Mutating a minibinder against an Acetobacteraceae glycosyltransferase

Target, the glycosyltransferase (possibly one domain of it): MDNGETRRARKNGMITSLMTPGLHTFSDDGQVAQTAYSAAVVMPSVLRPSIGHALQSVFRQRDTGPVHILIGVDCSAASADALDTIRAACALRPSGWVVQVLWPGYSTSERHGGLGRACDGGVLRCVLSHLANAAHVAYLDDDNWWDPRHLASLLTACEGHD

Starting binder, 88 residues: MDVEIKARRRDDNGSLFFRVYLDGEFAELAPPRPGDKIAAMPAPDGRALILLVDRYGNPKSDLLVPNSEAAEAVKRRIEYLIEEAARR

Structure prediction before any mutation:
Amino acid sequence: MDNGETRRARKNGMITSLMTPGLHTFSDDGQVAQTAYSAAVVMPSVLRPSIGHALQSVFRQRDTGPVHILIGVDCSAASADALDTIRAACALRPSGWVVQVLWPGYSTSERHGGLGRACDGGVLRCVLSHLANAAHVAYLDDDNWWDPRHLASLLTACEGHD
Amino acid sequence: MDVEIKARRRDDNGSLFFRVYLDGEFAELAPPRPGDKIAAMPAPDGRALILLVDRYGNPKSDLLVPNSEAAEAVKRRIEYLIEEAARR
């Protein structure tokens, strides 16, 4: 069958998009639906296996509204297995919450000429903080995790002071 | 370096798009809208990557420019266009 009318394969989902550089979205409809979230969480990552546990700890936060989660991938090559880990953790993503993954297609740290990097994901932290759609941004490394009330406590401590 | 960003209309349906001209080459830019955000970051070989997202955070355009001076110039021009669009 060489029907010539090759159907356009469209990228409807999320998983294979992480092998393509860009800003990728995990949400209810594959789109960001809100202009303001209760908080944002910025996660620089070199895609350690622990990223799924870190993400799950964010999804388990209690007593907060919808959260905008932004992951910055600072790898020269991002594997499909790391994407599978992120997608699997998103099974716990609450409705209305959004995860965005930025992979520029290169490591922002390698530009500085070595292993002793002064900015371990600092460029991505700055960019993602600017792109976050929340008044308050919290940071979580991909090898760490939070207690269920961490965000609520931070948001309460910040209210009325700044 | 001269950076020009020019509005254009597609021949087939009249829809608006923009071209960013750098050193005789160009890239396409989605029309800046109120609430859009723009960010720039370093890229390999002294280049820079520019990201334009809408007010919700959805990606609109990405541009790879040859150096940080070009990136600053392009970013300022796009920011001006976002502000201009917001005045309506």

The site combined a hydrophobic patch (target L23, L102, P104, V127 and L131) with the aromatic target Y106 and loops offering backbone hydrogen bonds. The binder covered it with strands 4 and 5 and their adjoining loops. All structures and binding outcomes here were computed predictions, with nothing measured. Mutations always refer to the binder, and the baseline is the best design up to that point.

A43->I with R55->E yielded a binder predicted to grip far less firmly than the starting baseline. Binder A43 had rested against target Y106, while R55 had touched target T35 and made a backbone hydrogen bond to N133. The mutant could not be placed reliably, and the effects of added bulk and reversed charge could not be separated.

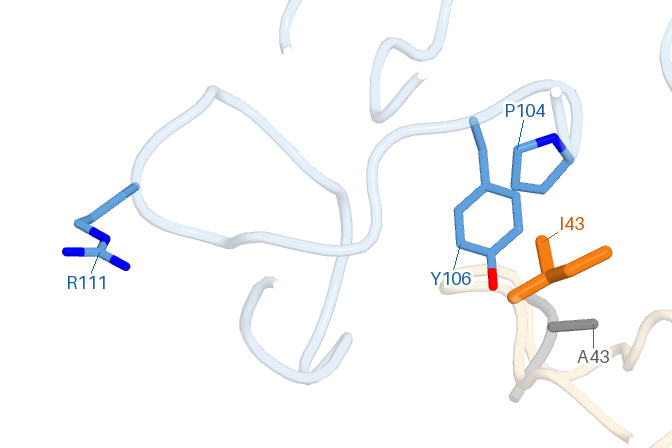
A43->I near target P104, Y106 and R111, with the old side chain gray, the new one orange and target residues blue. Each close-up shows one of several predicted models, with close polar atoms joined by dashes; a bond that most other predictions lack is treated as absent in the text.

K37->H sharply impaired predicted binding. The lysine, on strand 4, had lain against target L131 and hydrogen-bonded to N133 and the backbone of H130 and A132. No dependable complex emerged with histidine, which probably lacked the reach and charge to serve those backbone carbonyls.

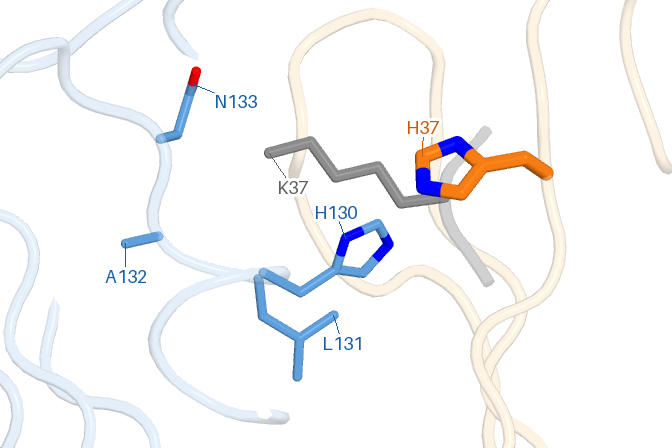
K37->H beside target H130, L131, A132 and N133.

The prediction for P32->L with Y56->R was much weaker binding. Binder P32 had made no lasting contact from its loop, whereas binder Y56 had lain along target V32 to T35. The mutant found no convincing placement. I suspected the lost aromatic ring, though replacing proline could also have disturbed the binder's fold.

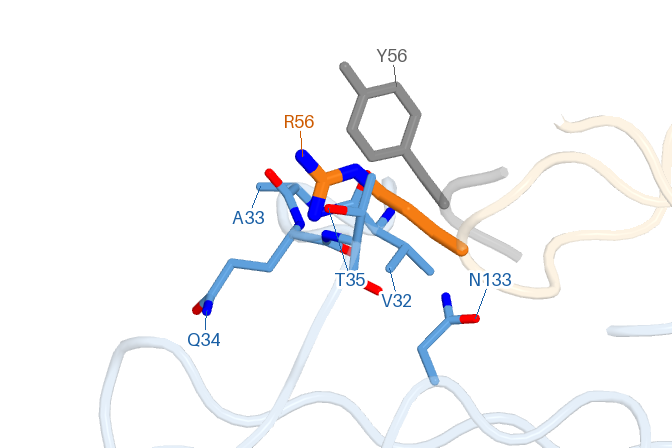
Y56->R overlaid on the baseline pose, with target V32 to T35 and N133.

L51->M was a strongly affinity-reducing change in the model. The strand 5 leucine had sat against target L102, and with methionine the binding mode became uncertain. Both are hydrophobic, so leucine's compact, branched shape may have mattered.

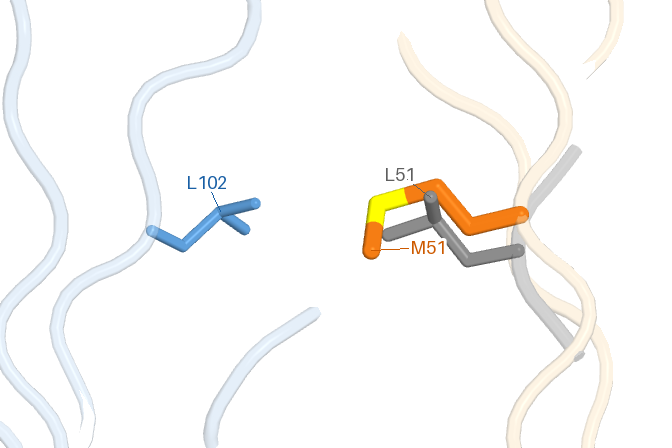
L51->M next to target L102.

Introducing Y56->H gave looser predicted binding. Where tyrosine had spanned target V32 to T35, histidine met only A33, suggesting that the smaller ring covered too little of this loop.

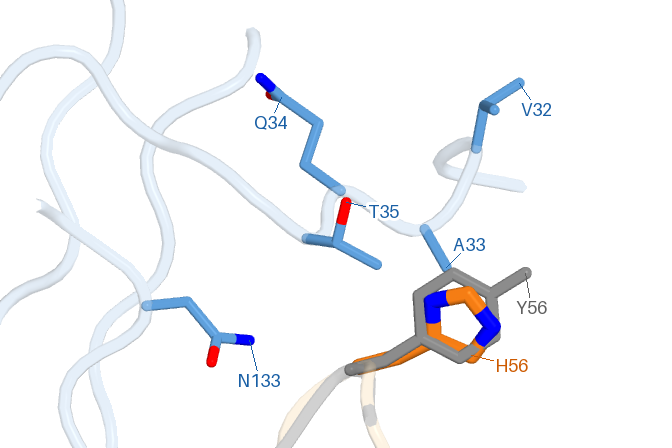
Y56->H with target V32 to T35 and N133.

P42->Q produced a binder expected to hold the target more firmly, and it became the baseline. The strand 4 proline had contacted target V123 and made a backbone hydrogen bond to Y106, while glutamine only grazed Y106 and T108. However, the binder shifted, and its M41 and L49 gained backbone hydrogen bonds to target Y106, with L49 also leaning against that residue. These gains apparently outweighed losing the bond from binder I38 to target H130 and the contact of binder P44 with target Y106.

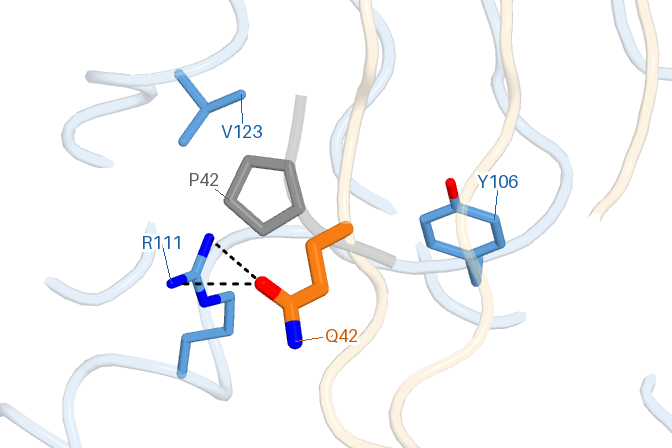
P42->Q near target Y106, R111 and V123.

A43->L with N58->D badly impaired modelled binding. Binder A43 had been in contact with target Y106, and binder N58 had nestled against target V32 and hydrogen-bonded to its backbone. No trustworthy complex resulted. Leucine may have crowded the interface, or aspartate may have failed because its side chain cannot donate a hydrogen bond.

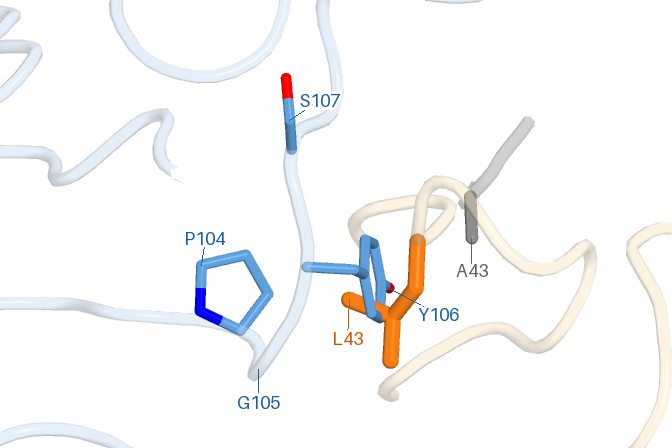
A43->L overlaid on the baseline pose, with target P104 to S107.

A48->L with G57->D was expected to weaken binding greatly. Binder A48, on strand 5, had only brushed target Y106, while the loop residue G57 had bonded through its backbone to target Q100. The mutant's position was unresolved. A charged side chain near target L131 seemed a plausible cause, but the leucine could have contributed.

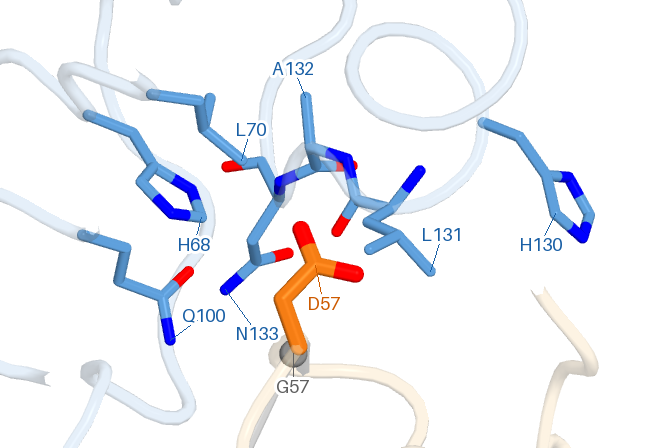
G57->D overlaid on the baseline pose, with target residues including H68, Q100 and L131.

Q42->H with P44->R enhanced computed affinity, and both were carried into the new baseline. Histidine skimmed target Y106 much as glutamine had. In the binder's loop, P44 had by then been resting on target E110, whereas arginine just reached H112. Binder L51 gained contact with target L23, and binder L49 lost its packing against target Y106. Such light contacts did not clearly explain the gain, and neither mutation could claim it alone.

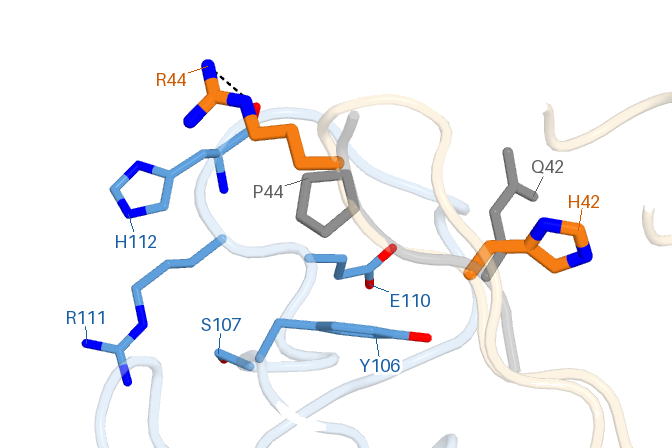
Q42->H and P44->R with target Y106, S107 and E110 to H112.

With H42->P, predicted binding became far looser. The restored proline traded histidine's light touch on target Y106 for faint contacts with P104 and V123, and the binder moved. Its M41 lost the backbone bond to target Y106, its A43 no longer packed there, and its K37 lost a bond to the backbone of target L131. Proline is rigid and has no backbone NH, so it may have distorted the strand.

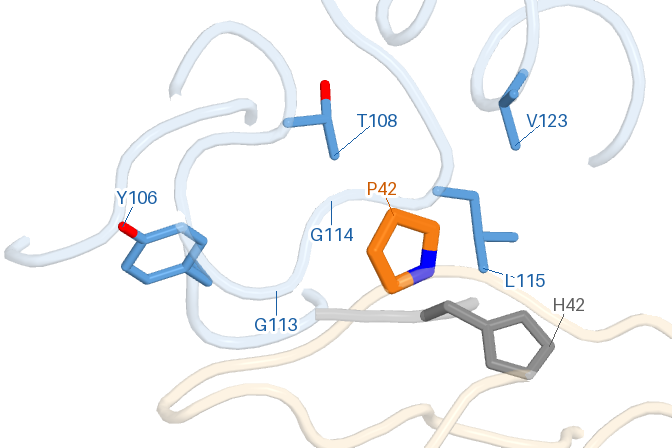
H42->P among target residues including Y106, T108, L115 and V123.

A48->I with G57->A yielded a binder predicted to grip less firmly than the baseline. Isoleucine lost alanine's slight contact with target Y106, while binder A57 kept the backbone bond to target Q100. In the shifted complex, binder M41 reached target L124 and binder R44 engaged target P21 and P104. Against that, binder K37 and M41 lost their bonds to target L131 and Y106 respectively, and binder A39 left target V127. The new contacts apparently did not compensate.

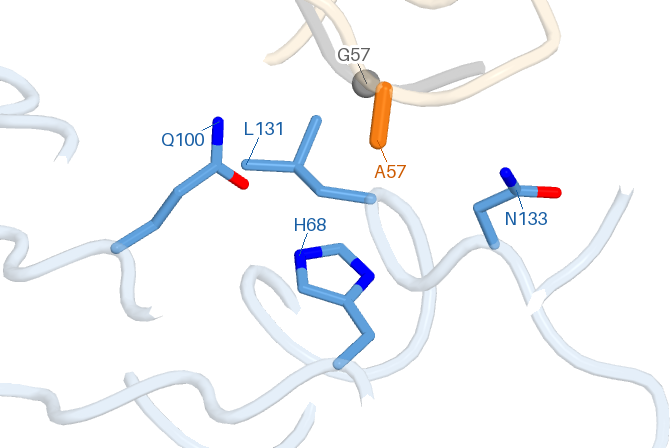
G57->A with target H68, Q100, L131 and N133.

R44->Q with G57->V severely impaired computed binding. Binder R44 had been only marginally in touch with target H112, and binder G57 had supplied the bond to target Q100. No reliable arrangement was found. Every mutant replacing this glycine had fared worse, hinting at tight space or a need for its backbone flexibility, although each also carried another mutation.

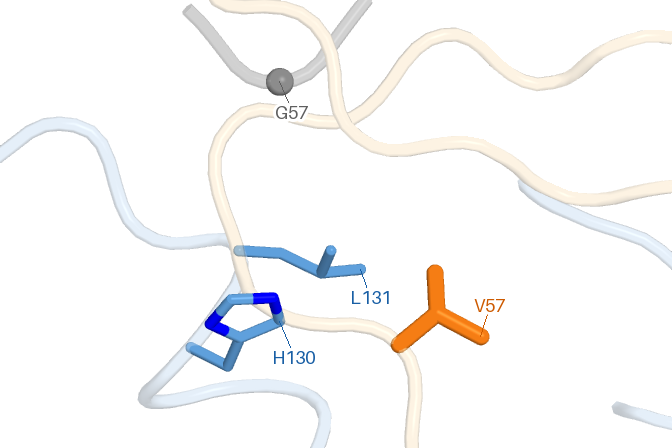
G57->V overlaid on the baseline pose, with target H130 and L131.

The expectation for A43->W with P59->Y was much weaker binding. Binder A43 had fitted against target Y106, and the loop residue P59 against target L23. The mutant had no credible docked position, and either large ring might have overfilled a space suited to a compact residue.

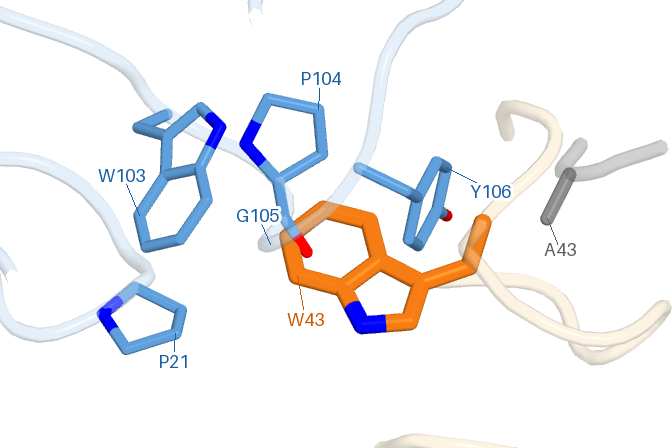
A43->W overlaid on the baseline pose, with target P21 and W103 to Y106.

A43->G reduced predicted affinity. Alanine's packing against target Y106 dwindled to glancing contacts with Y106 and L115. Binder L49 and Y56 picked up contacts, but binder L51 left target L23, and binder K37 and N58 lost their bonds to the backbones of target L131 and V32. The methyl group probably helped seat the strand, which glycine may also have made more flexible.

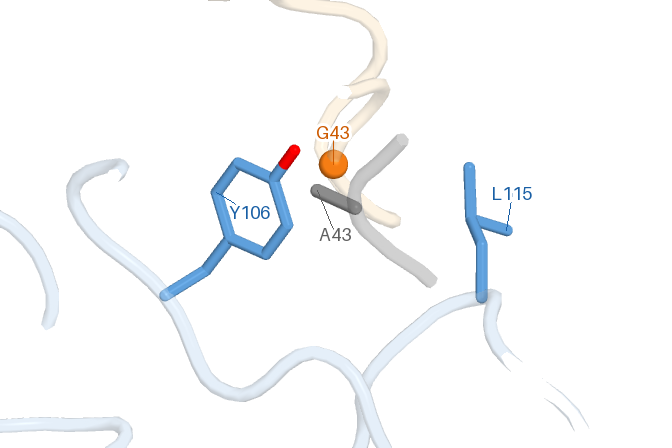
A43->G beside target Y106 and L115.

Putting in H42->V led to far looser modelled binding. Valine made a backbone hydrogen bond to target Y106, which histidine had scarcely touched, but the binder repositioned. Despite some new packing, it lost the bonds from its L49 to target Y106 and its K37 to target L131, plus the contact of its L51 with target L23. As with proline, the effect on neighboring residues seemed to matter more than a direct bond.

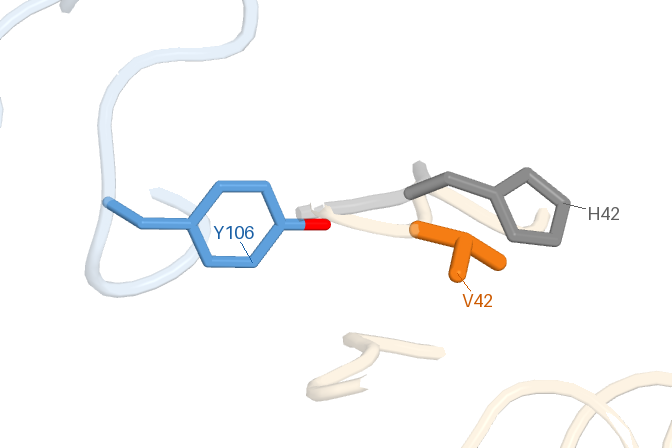
H42->V next to target Y106.

R44->L gave a binder expected to hold on less firmly than the baseline. Leucine settled against target E110 and R111 where arginine had merely grazed H112, and binder L49 regained packing with target Y106. The contacts did not explain the decline.

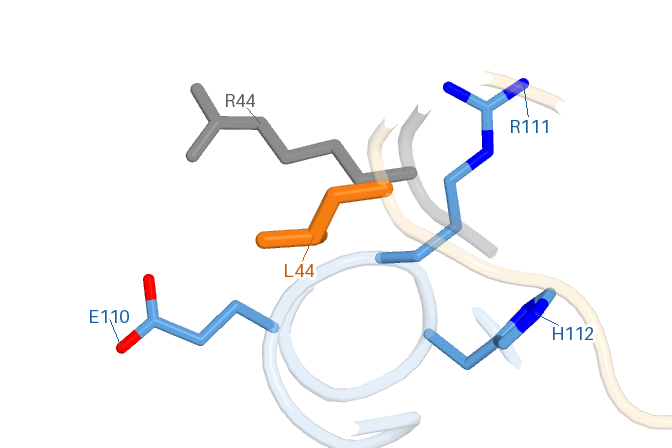
R44->L with target E110, R111 and H112.

The best design carried P42->H and P44->R, and was predicted to bind far better than the start, with a confidently modelled interface.

Its sequence: MDVEIKARRRDDNGSLFFRVYLDGEFAELAPPRPGDKIAAMHARDGRALILLVDRYGNPKSDLLVPNSEAAEAVKRRIEYLIEEAARR

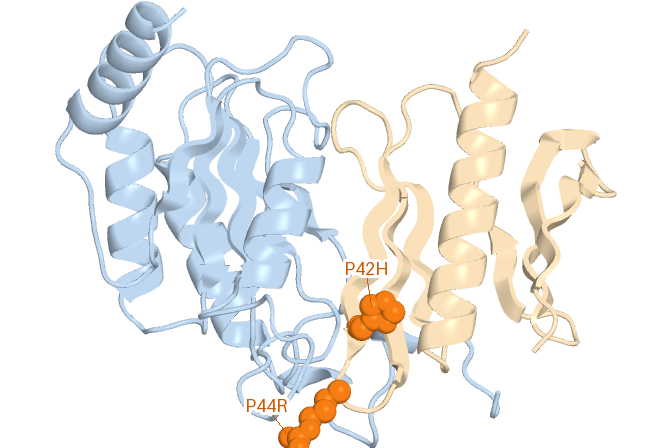
The whole final complex, with the target pale blue, the binder pale orange, and the changed side chains H42 and R44 as orange spheres.

For this target, the predictions favored a hydrophobic binder face of A39, M41, L49, L51, V53 and P59 over target L23, L102, P104, V127 and L131, with leucine preferred to methionine at 51. Hydrogen bonds surrounded that face: binder K37 reached the backbone of target H130 to A132, the backbones of binder M41 and L49 engaged target Y106, and binder G57 and N58 held target Q100 and V32 respectively.

On the binder, the models preferred lysine to histidine at 37, tyrosine to histidine at 56, alanine to glycine at 43 and arginine to leucine at 44. At 42 they favored a polar histidine or glutamine and argued strongly against proline or valine. Bulk at 43 and any side chain at 57 also looked best avoided, though that evidence came only from paired mutations.